Designing a minibinder against Helicobacter YbgC

Our target was the acyl-CoA thioesterase YbgC from Helicobacter.

Target sequence: MRCRVYYEDTDSEGVVYHANYLKYCERARSEFFFKQNVLPENEEGVFVIRSIKADFFTPASLGQVLEIRTQIKELRKVFVVLFQEIYCIQNASLEPMKPFKVFASEIKFGFVNRSTYSPIAIPKLFKELLNAI

Starting minibinder sequence: SLERRLLEEKRPEYAEAIERLRRKYAPRGIPPHLRALADLERALEEARDYGELKRRAQSLLQSHLGSPGMKVIVYFLYAVNRIYEEALAEQ

In silico complex, binder last:
Amino acid sequence: MRCRVYYEDTDSEGVVYHANYLKYCERARSEFFFKQNVLPENEEGVFVIRSIKADFFTPASLGQVLEIRTQIKELRKVFVVLFQEIYCIQNASLEPMKPFKVFASEIKFGFVNRSTYSPIAIPKLFKELLNAI
Amino acid sequence: SLERRLLEEKRPEYAEAIERLRRKYAPRGIPPHLRALADLERALEEARDYGELKRRAQSLLQSHLGSPGMKVIVYFLYAVNRIYEEALAEQ
Repeated sequence: MRCRVYYEDTDSEGVVYHANYLKYCERARSEFFFKQNVLPENEEGVFVIRSIKADFFTPASLGQVLEIRTQIKELRKVFVVLFQEIYCIQNASLEPMKPFKVFASEIKFGFVNRSTYSPIAIPKLFKELLNAI
Repeated sequence: SLERRLLEEKRPEYAEAIERLRRKYAPRGIPPHLRALADLERALEEARDYGELKRRAQSLLQSHLGSPGMKVIVYFLYAVNRIYEEALAEQ
């Protein structure tokens, strides 16, 4: 998934406000479901974030094009761990640039019953969609 | 060990990164910024190798989540990763 940095994404320092990297990552992982016309939830359950580990390498700036890369680290009966990286792949200028790493995160999701929040099995369809990443 | 050397040879640079952040954020006297700066100083002082410094800084993201102090931690991590790459290249 690719996106451009706009003014609304930046803070007073002229770089992307750090919380927006998590927003870009959320959109990227949700799109794997939406592309198949599927919501990442059903009548029984929903994914919930269990933990996030984040790292910040070089900030992105106005007009840059970012690429969000998503990998499965682990997929189990009741949880999934995703690793997501953000690279800057293009400046706003026409000058060539070497892509650089902006952000990385490891995010653990549990699938839980909507009412009790107890862990339940990830649906087979959702596992298939996740494995296609 | 390499992990100890990657920290010890660059302690002045990590300390300077914190001092730069102090000069930027401390003048306004905002308590979450001051707390973040103090936490970073302690993390650097107590860390025995690079991996520990990194883990402590990342853990501070959690304890400053949703506060103005989180930005100070984020900017320190930018410096940590830059200094690490410099240190690794020198090995």

Every structure and every change in binding described here was predicted by computation, not measured.

1. A note on Q58V, our first substitution: predicted binding went down sharply. Q58, on helix 3 of the binder, had made a hydrogen bond to the backbone of target A54. A valine side chain cannot make that bond, and the variant had no reliable placement on the target, which suggested that the starting design leaned on this link. The starting design remained the parent sequence, the best so far and the basis for the next step.

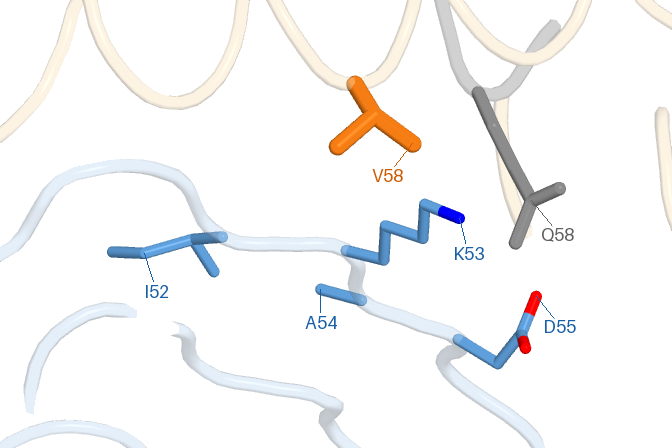
Q58V near target I52, K53, A54 and D55, with the old side chain in gray, the new one in orange and target residues in blue. These views use one predicted model apiece and draw its polar contacts as dashes; some don't hold up in repeat predictions, and the text doesn't count them.

2. The binder bearing Q62R was predicted to perform like the parent sequence. One turn further along helix 3, glutamine had only grazed target I52, and arginine did the same. The added positive charge found no partner, and the substitution was not kept.

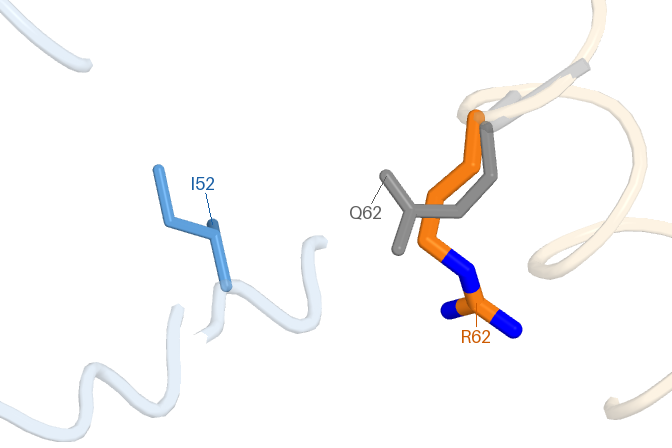
Q62R beside target I52.

3. The short version for K24N/L77H: likely no change in binding. On helix 1, binder K24 gave up its salt bridge with target E13, but binder R28 picked one up. On helix 4, position 77 traded packing against target F56 for a hydrogen bond to target D55, while binder Q58 lost its backbone bond. Gains and losses may have cancelled, and the parent sequence stood.

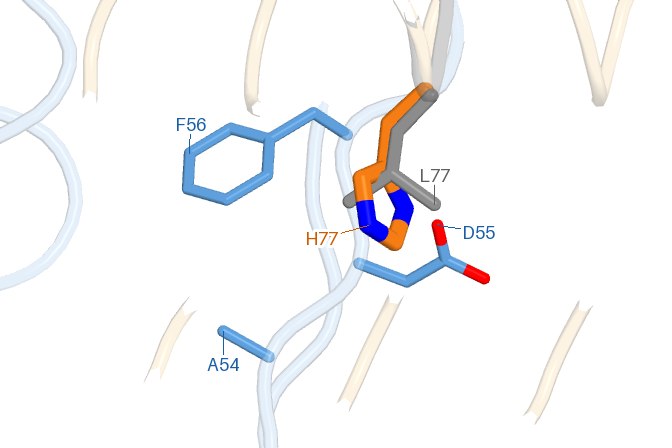
L77H with target A54, D55 and F56.

4. When L61A/L77H was introduced, predicted binding improved. On helix 3, L61 had rested against target A54 and F56, whereas alanine hardly reached F56. H77 again bonded to target D55, but this time it also packed against F56 and hydrogen-bonded to its backbone. Binder M70 gained packing on target F56, and binder K54 on target D55, although Q58 again lost its bond to target A54. Perhaps the smaller residue at 61 let the histidine settle in, but neither substitution was tested alone. Both went into the new parent sequence.

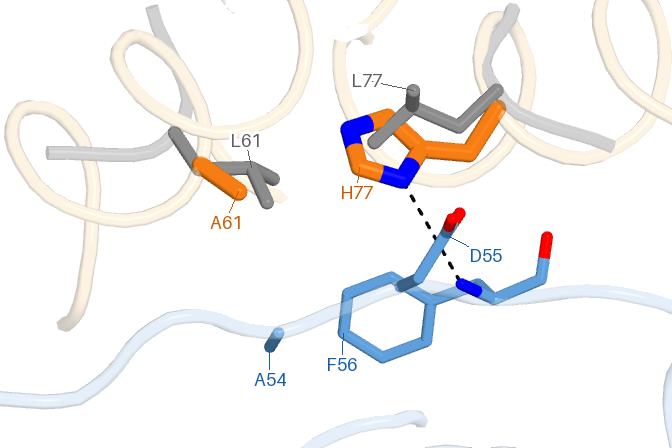
L61A/L77H with target A54, D55 and F56.

5. Applied to this new parent, M70S/V74W was predicted to be highly detrimental. Both original residues, on helix 4, had lain against the rings of target H18 and F56, and the variant yielded no trustworthy complex. Serine offers little nonpolar surface, and tryptophan needs much more room than valine, so either could have been responsible. The pair was dropped.

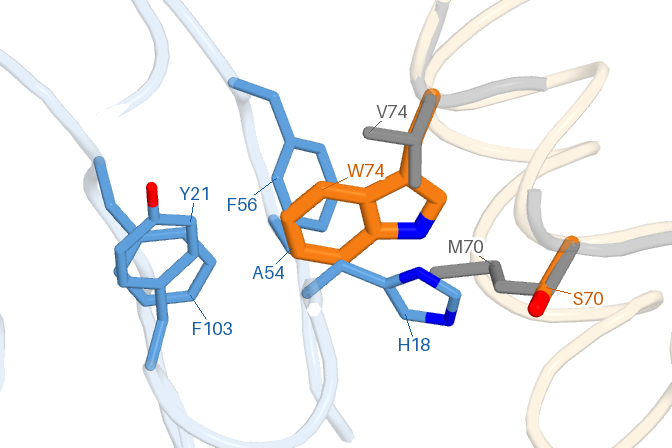
M70S/V74W laid onto the parent's pose, near target H18, Y21 and F56.

6. A note on V74F/Y78W: computed binding fell steeply. Binder V74 had sat against target H18 and F56, and Y78, a turn along helix 4, had covered the target stretch from F56 to P59. With both enlarged, no convincing bound arrangement emerged. Crowding was a plausible cause, and the parent sequence stayed as it was.

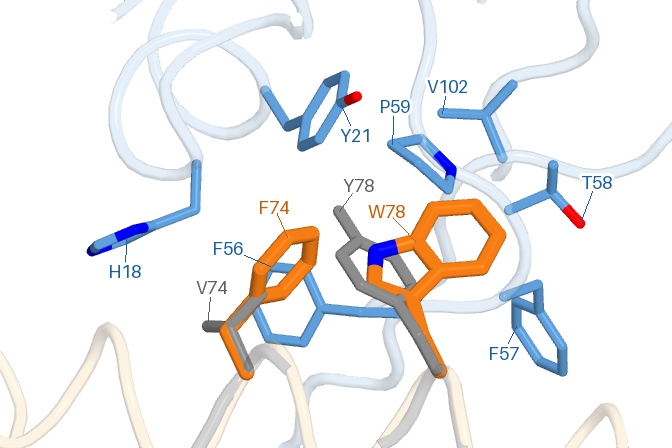
V74F/Y78W superimposed on the parent's pose, with target H18, Y21 and F56 through P59.

7. The binder bearing Q58R fell far short of the parent sequence in the prediction. Arginine kept the glutamine's packing against target K53 and added a salt bridge to target D55, while binder K71 and Y75 gained contacts with target D11. However, binder H77 and N81 both lost their hydrogen bonds to D55, and binder K54 lost its packing there. The arginine apparently competed for an aspartate that already had good partners, and it was not retained.

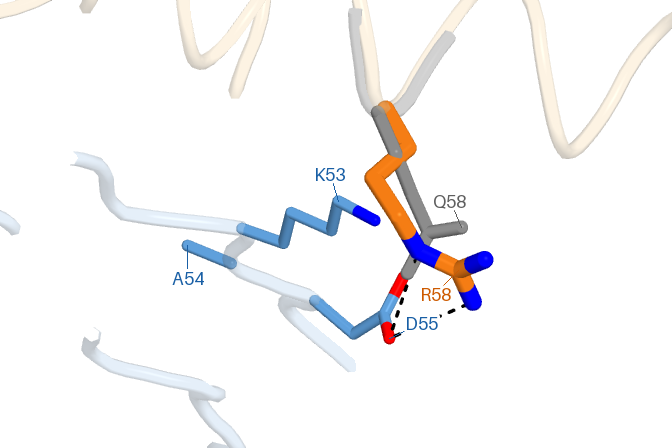
Q58R alongside target K53, A54 and D55.

8. The short version for L65F/N81A: likely much worse binding. L65, in a binder loop, had only brushed target L22 and I52. N81, on helix 4, had done more, hydrogen-bonding to target D55 and the backbone of F56 while packing against F57. Alanine cannot supply those bonds, which made it the natural suspect, but with no dependable model of the complex, the phenylalanine could not be cleared. Neither went forward.

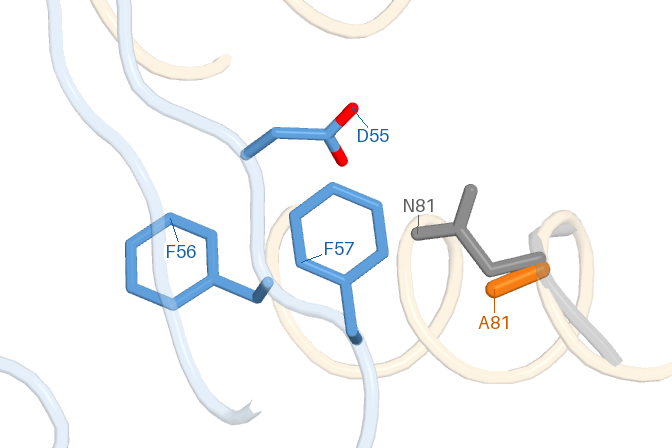
N81A placed on the parent's pose, with target D55, F56 and F57.

9. When K54R/L65Q was introduced, modelled binding weakened. Glutamine in the loop touched target L22 and I52 as lightly as leucine had. On helix 3, R54 kept the salt bridge to target D55 but lost the lysine's packing. Binder Q58 gained a hydrogen bond to D55, while H77 and N81 lost theirs. That echoed step 7 and suggested that it mattered which residues held this aspartate. The pair was set aside.

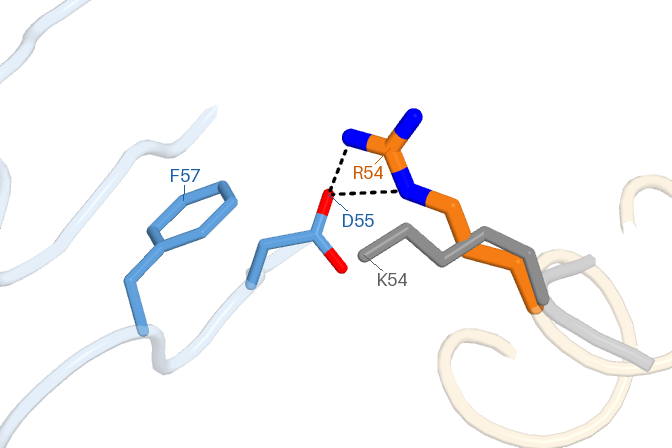
K54R next to target D55 and F57.

10. Applied to the same parent, Q58L/Y78F was predicted to be neutral. Binder position 58 shifted its packing from target K53 to D55, and binder K54 stopped packing there. Phenylalanine at 78 covered target F56 through P59 just as tyrosine had, so the ring seemed to matter more than its hydroxyl. The parent sequence was unchanged.

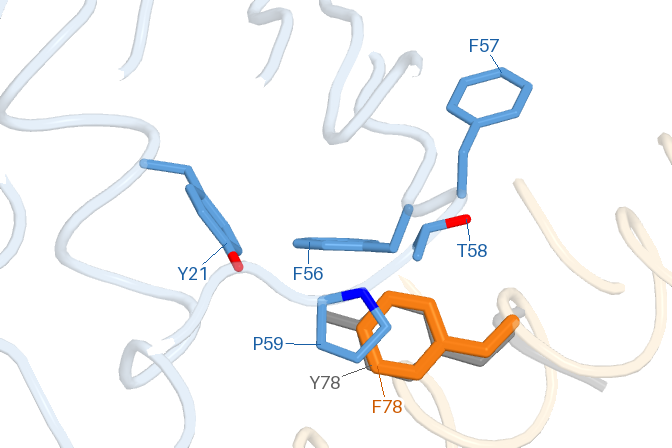
Y78F with target Y21 and F56 through P59.

11. A note on Y78W/N81D: expected binding went down a long way. The variant could not be placed with confidence, so only the old contacts offered clues. Tryptophan may have been too large for the tyrosine's seat along target F56 through P59. Aspartate, meanwhile, lacks the hydrogen-bond donor of asparagine and would have put a negative charge beside target D55. Both were discarded.

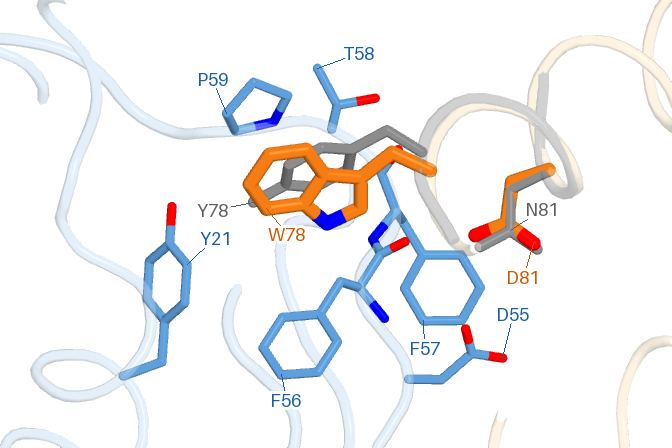
Y78W/N81D overlaid on the parent's pose, near target Y21 and D55 through P59.

12. The binder bearing H77A/N81Y was predicted to underperform the parent sequence by a wide margin. These neighbours on helix 4 had each bonded to target D55 and to the backbone of target F56. Alanine removed one polar side chain, tyrosine replaced the other with something much longer, and no credible complex remained. Losing that network probably explained the result, though the cost could not be divided between the two. Neither was kept.

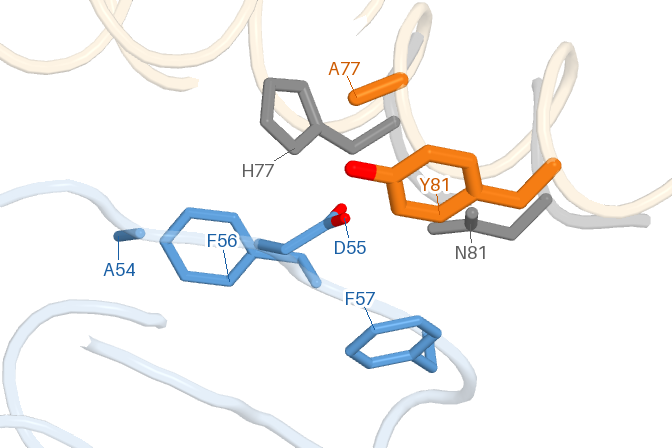
H77A/N81Y laid onto the parent's pose, with target A54 through F57.

13. The short version for Q58V, tried now on the current parent: likely better binding. Valine packed against target D55 where glutamine had packed against K53, and binder K54 lost its own packing on D55. Those contacts did not explain the gain, since leucine had made the same exchange in step 10 without benefit. But recall step 1, where this very substitution was so costly. There, Q58 still held the backbone of target A54. Since step 4 that bond had been gone and H77 had supplied another backbone link, which plausibly made the glutamine dispensable. Q58V joined the parent sequence.

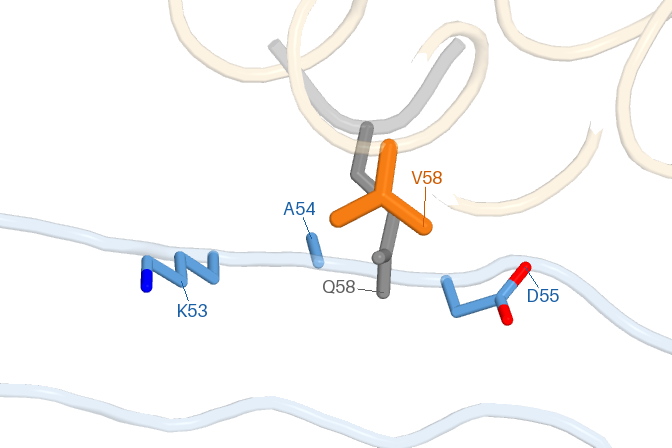
Q58V with target K53, A54 and D55.

14. When Q62F/V74F was introduced, predicted binding weakened drastically. In the parent, binder Q62 now packed against target I52, and V74 still met target H18 and F56. With phenylalanine at both positions, the binder found no well-defined placement. As in step 6, bulk at 74 was a reasonable suspect, though again it had not been changed alone. The pair was rejected.

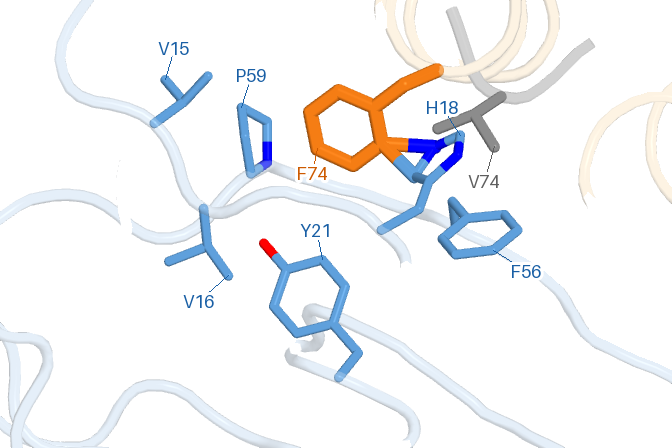
V74F among target V15, H18, Y21, F56 and P59.

15. Applied to the parent that now carried V58, V74F/Y78W was again predicted to be severely detrimental. No reliable complex replaced the original packing against target H18 and F56 through P59. The change on helix 3 had apparently done nothing to make room for larger rings on helix 4, and the parent sequence stood.

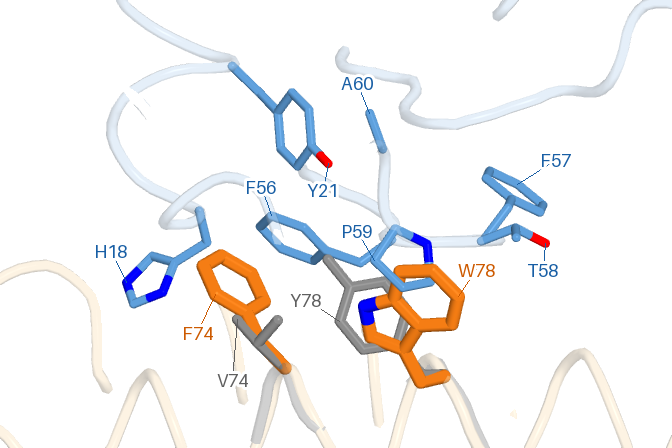
V74F/Y78W set on the parent's pose, with target H18, Y21 and F56 through A60.

16. A note on E9R: computed binding stayed put. Neither glutamate nor arginine at this helix 1 position made a lasting contact with the target. Binder K71 gained a salt bridge to target E13 elsewhere, without evident benefit, and the substitution was left behind.

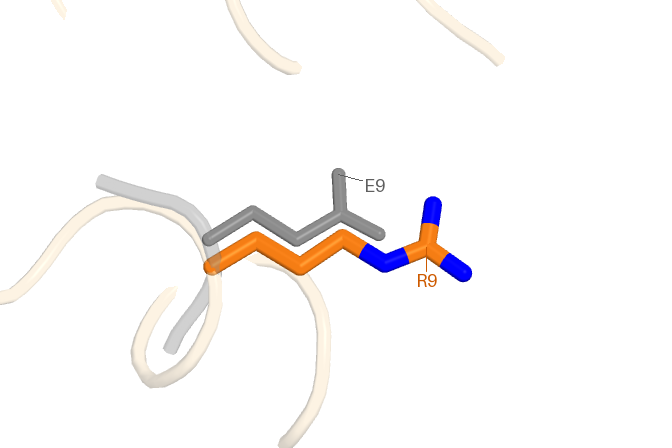
E9R on the binder, with no target residue near enough to be drawn.

17. The binder bearing Q62E/L65M was predicted to outperform the parent sequence. Where Q62 had simply packed against target I52, glutamate hydrogen-bonded to that residue's backbone and formed a salt bridge with target K53. In the binder loop, methionine packed against target L22 and I52, which leucine had scarcely reached. An acid suits a nearby lysine, and a flexible nonpolar chain can extend toward hydrophobic neighbours, so either or both may have helped. Both were kept.

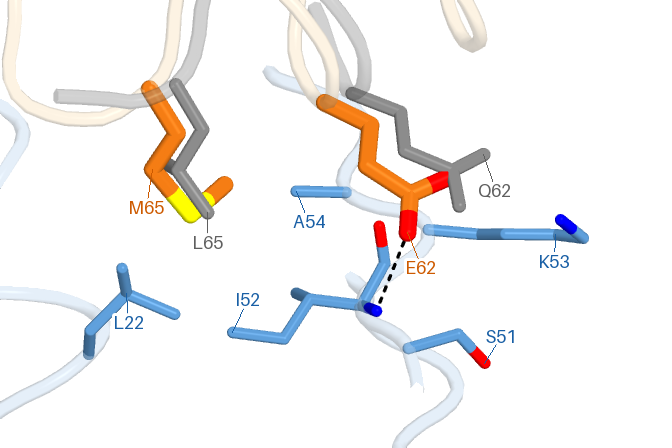
Q62E/L65M with target L22 and S51 through A54.

The best design overall therefore carried Q58V/L61A/Q62E/L65M/L77H. It had a confidently modelled interface and was predicted to bind far better than the starting design.

Final sequence: SLERRLLEEKRPEYAEAIERLRRKYAPRGIPPHLRALADLERALEEARDYGELKRRAVSLAESHMGSPGMKVIVYFHYAVNRIYEEALAEQ

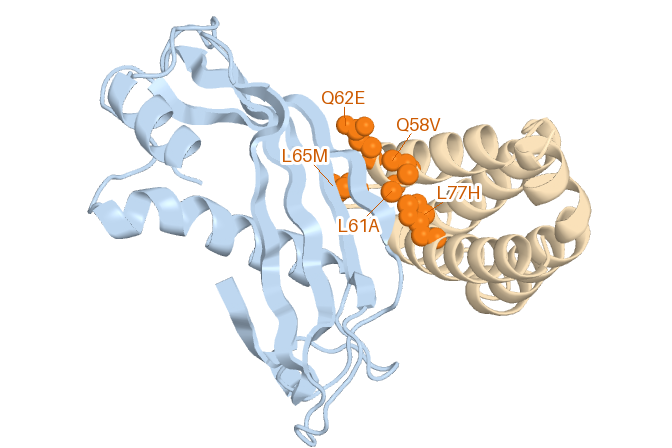
The whole final complex, with the target in pale blue, the binder in pale orange and the side chains that differ from the start as orange spheres.

So what did this target want from a binder? The predictions favored a nonpolar core on helix 4, with M70 and a compact V74 against target H18 and F56, and a single aromatic ring at 78 along target F56 through P59. Beside that core they favored hydrogen-bonding side chains, H77 and N81, each engaging target D55 and the backbone of F56, accompanied by a small alanine at binder position 61 and a salt bridge from binder K54 to D55.

Around the edges, they favored an acid at binder position 62 facing target K53, together with methionine at 65 against target L22 and I52. Valine at 58 was favored only once the glutamine there no longer held the target backbone. The target's acidic loop kept complementary partners, with binder K71 pairing with D11 and E13, and binder K24 and Y75 also engaging E13.

The predictions argued against combinations that put larger rings at binder positions 74 or 78 or replaced N81, and against arginines near target D55 that came at the expense of the hydrogen bonds from H77 and N81.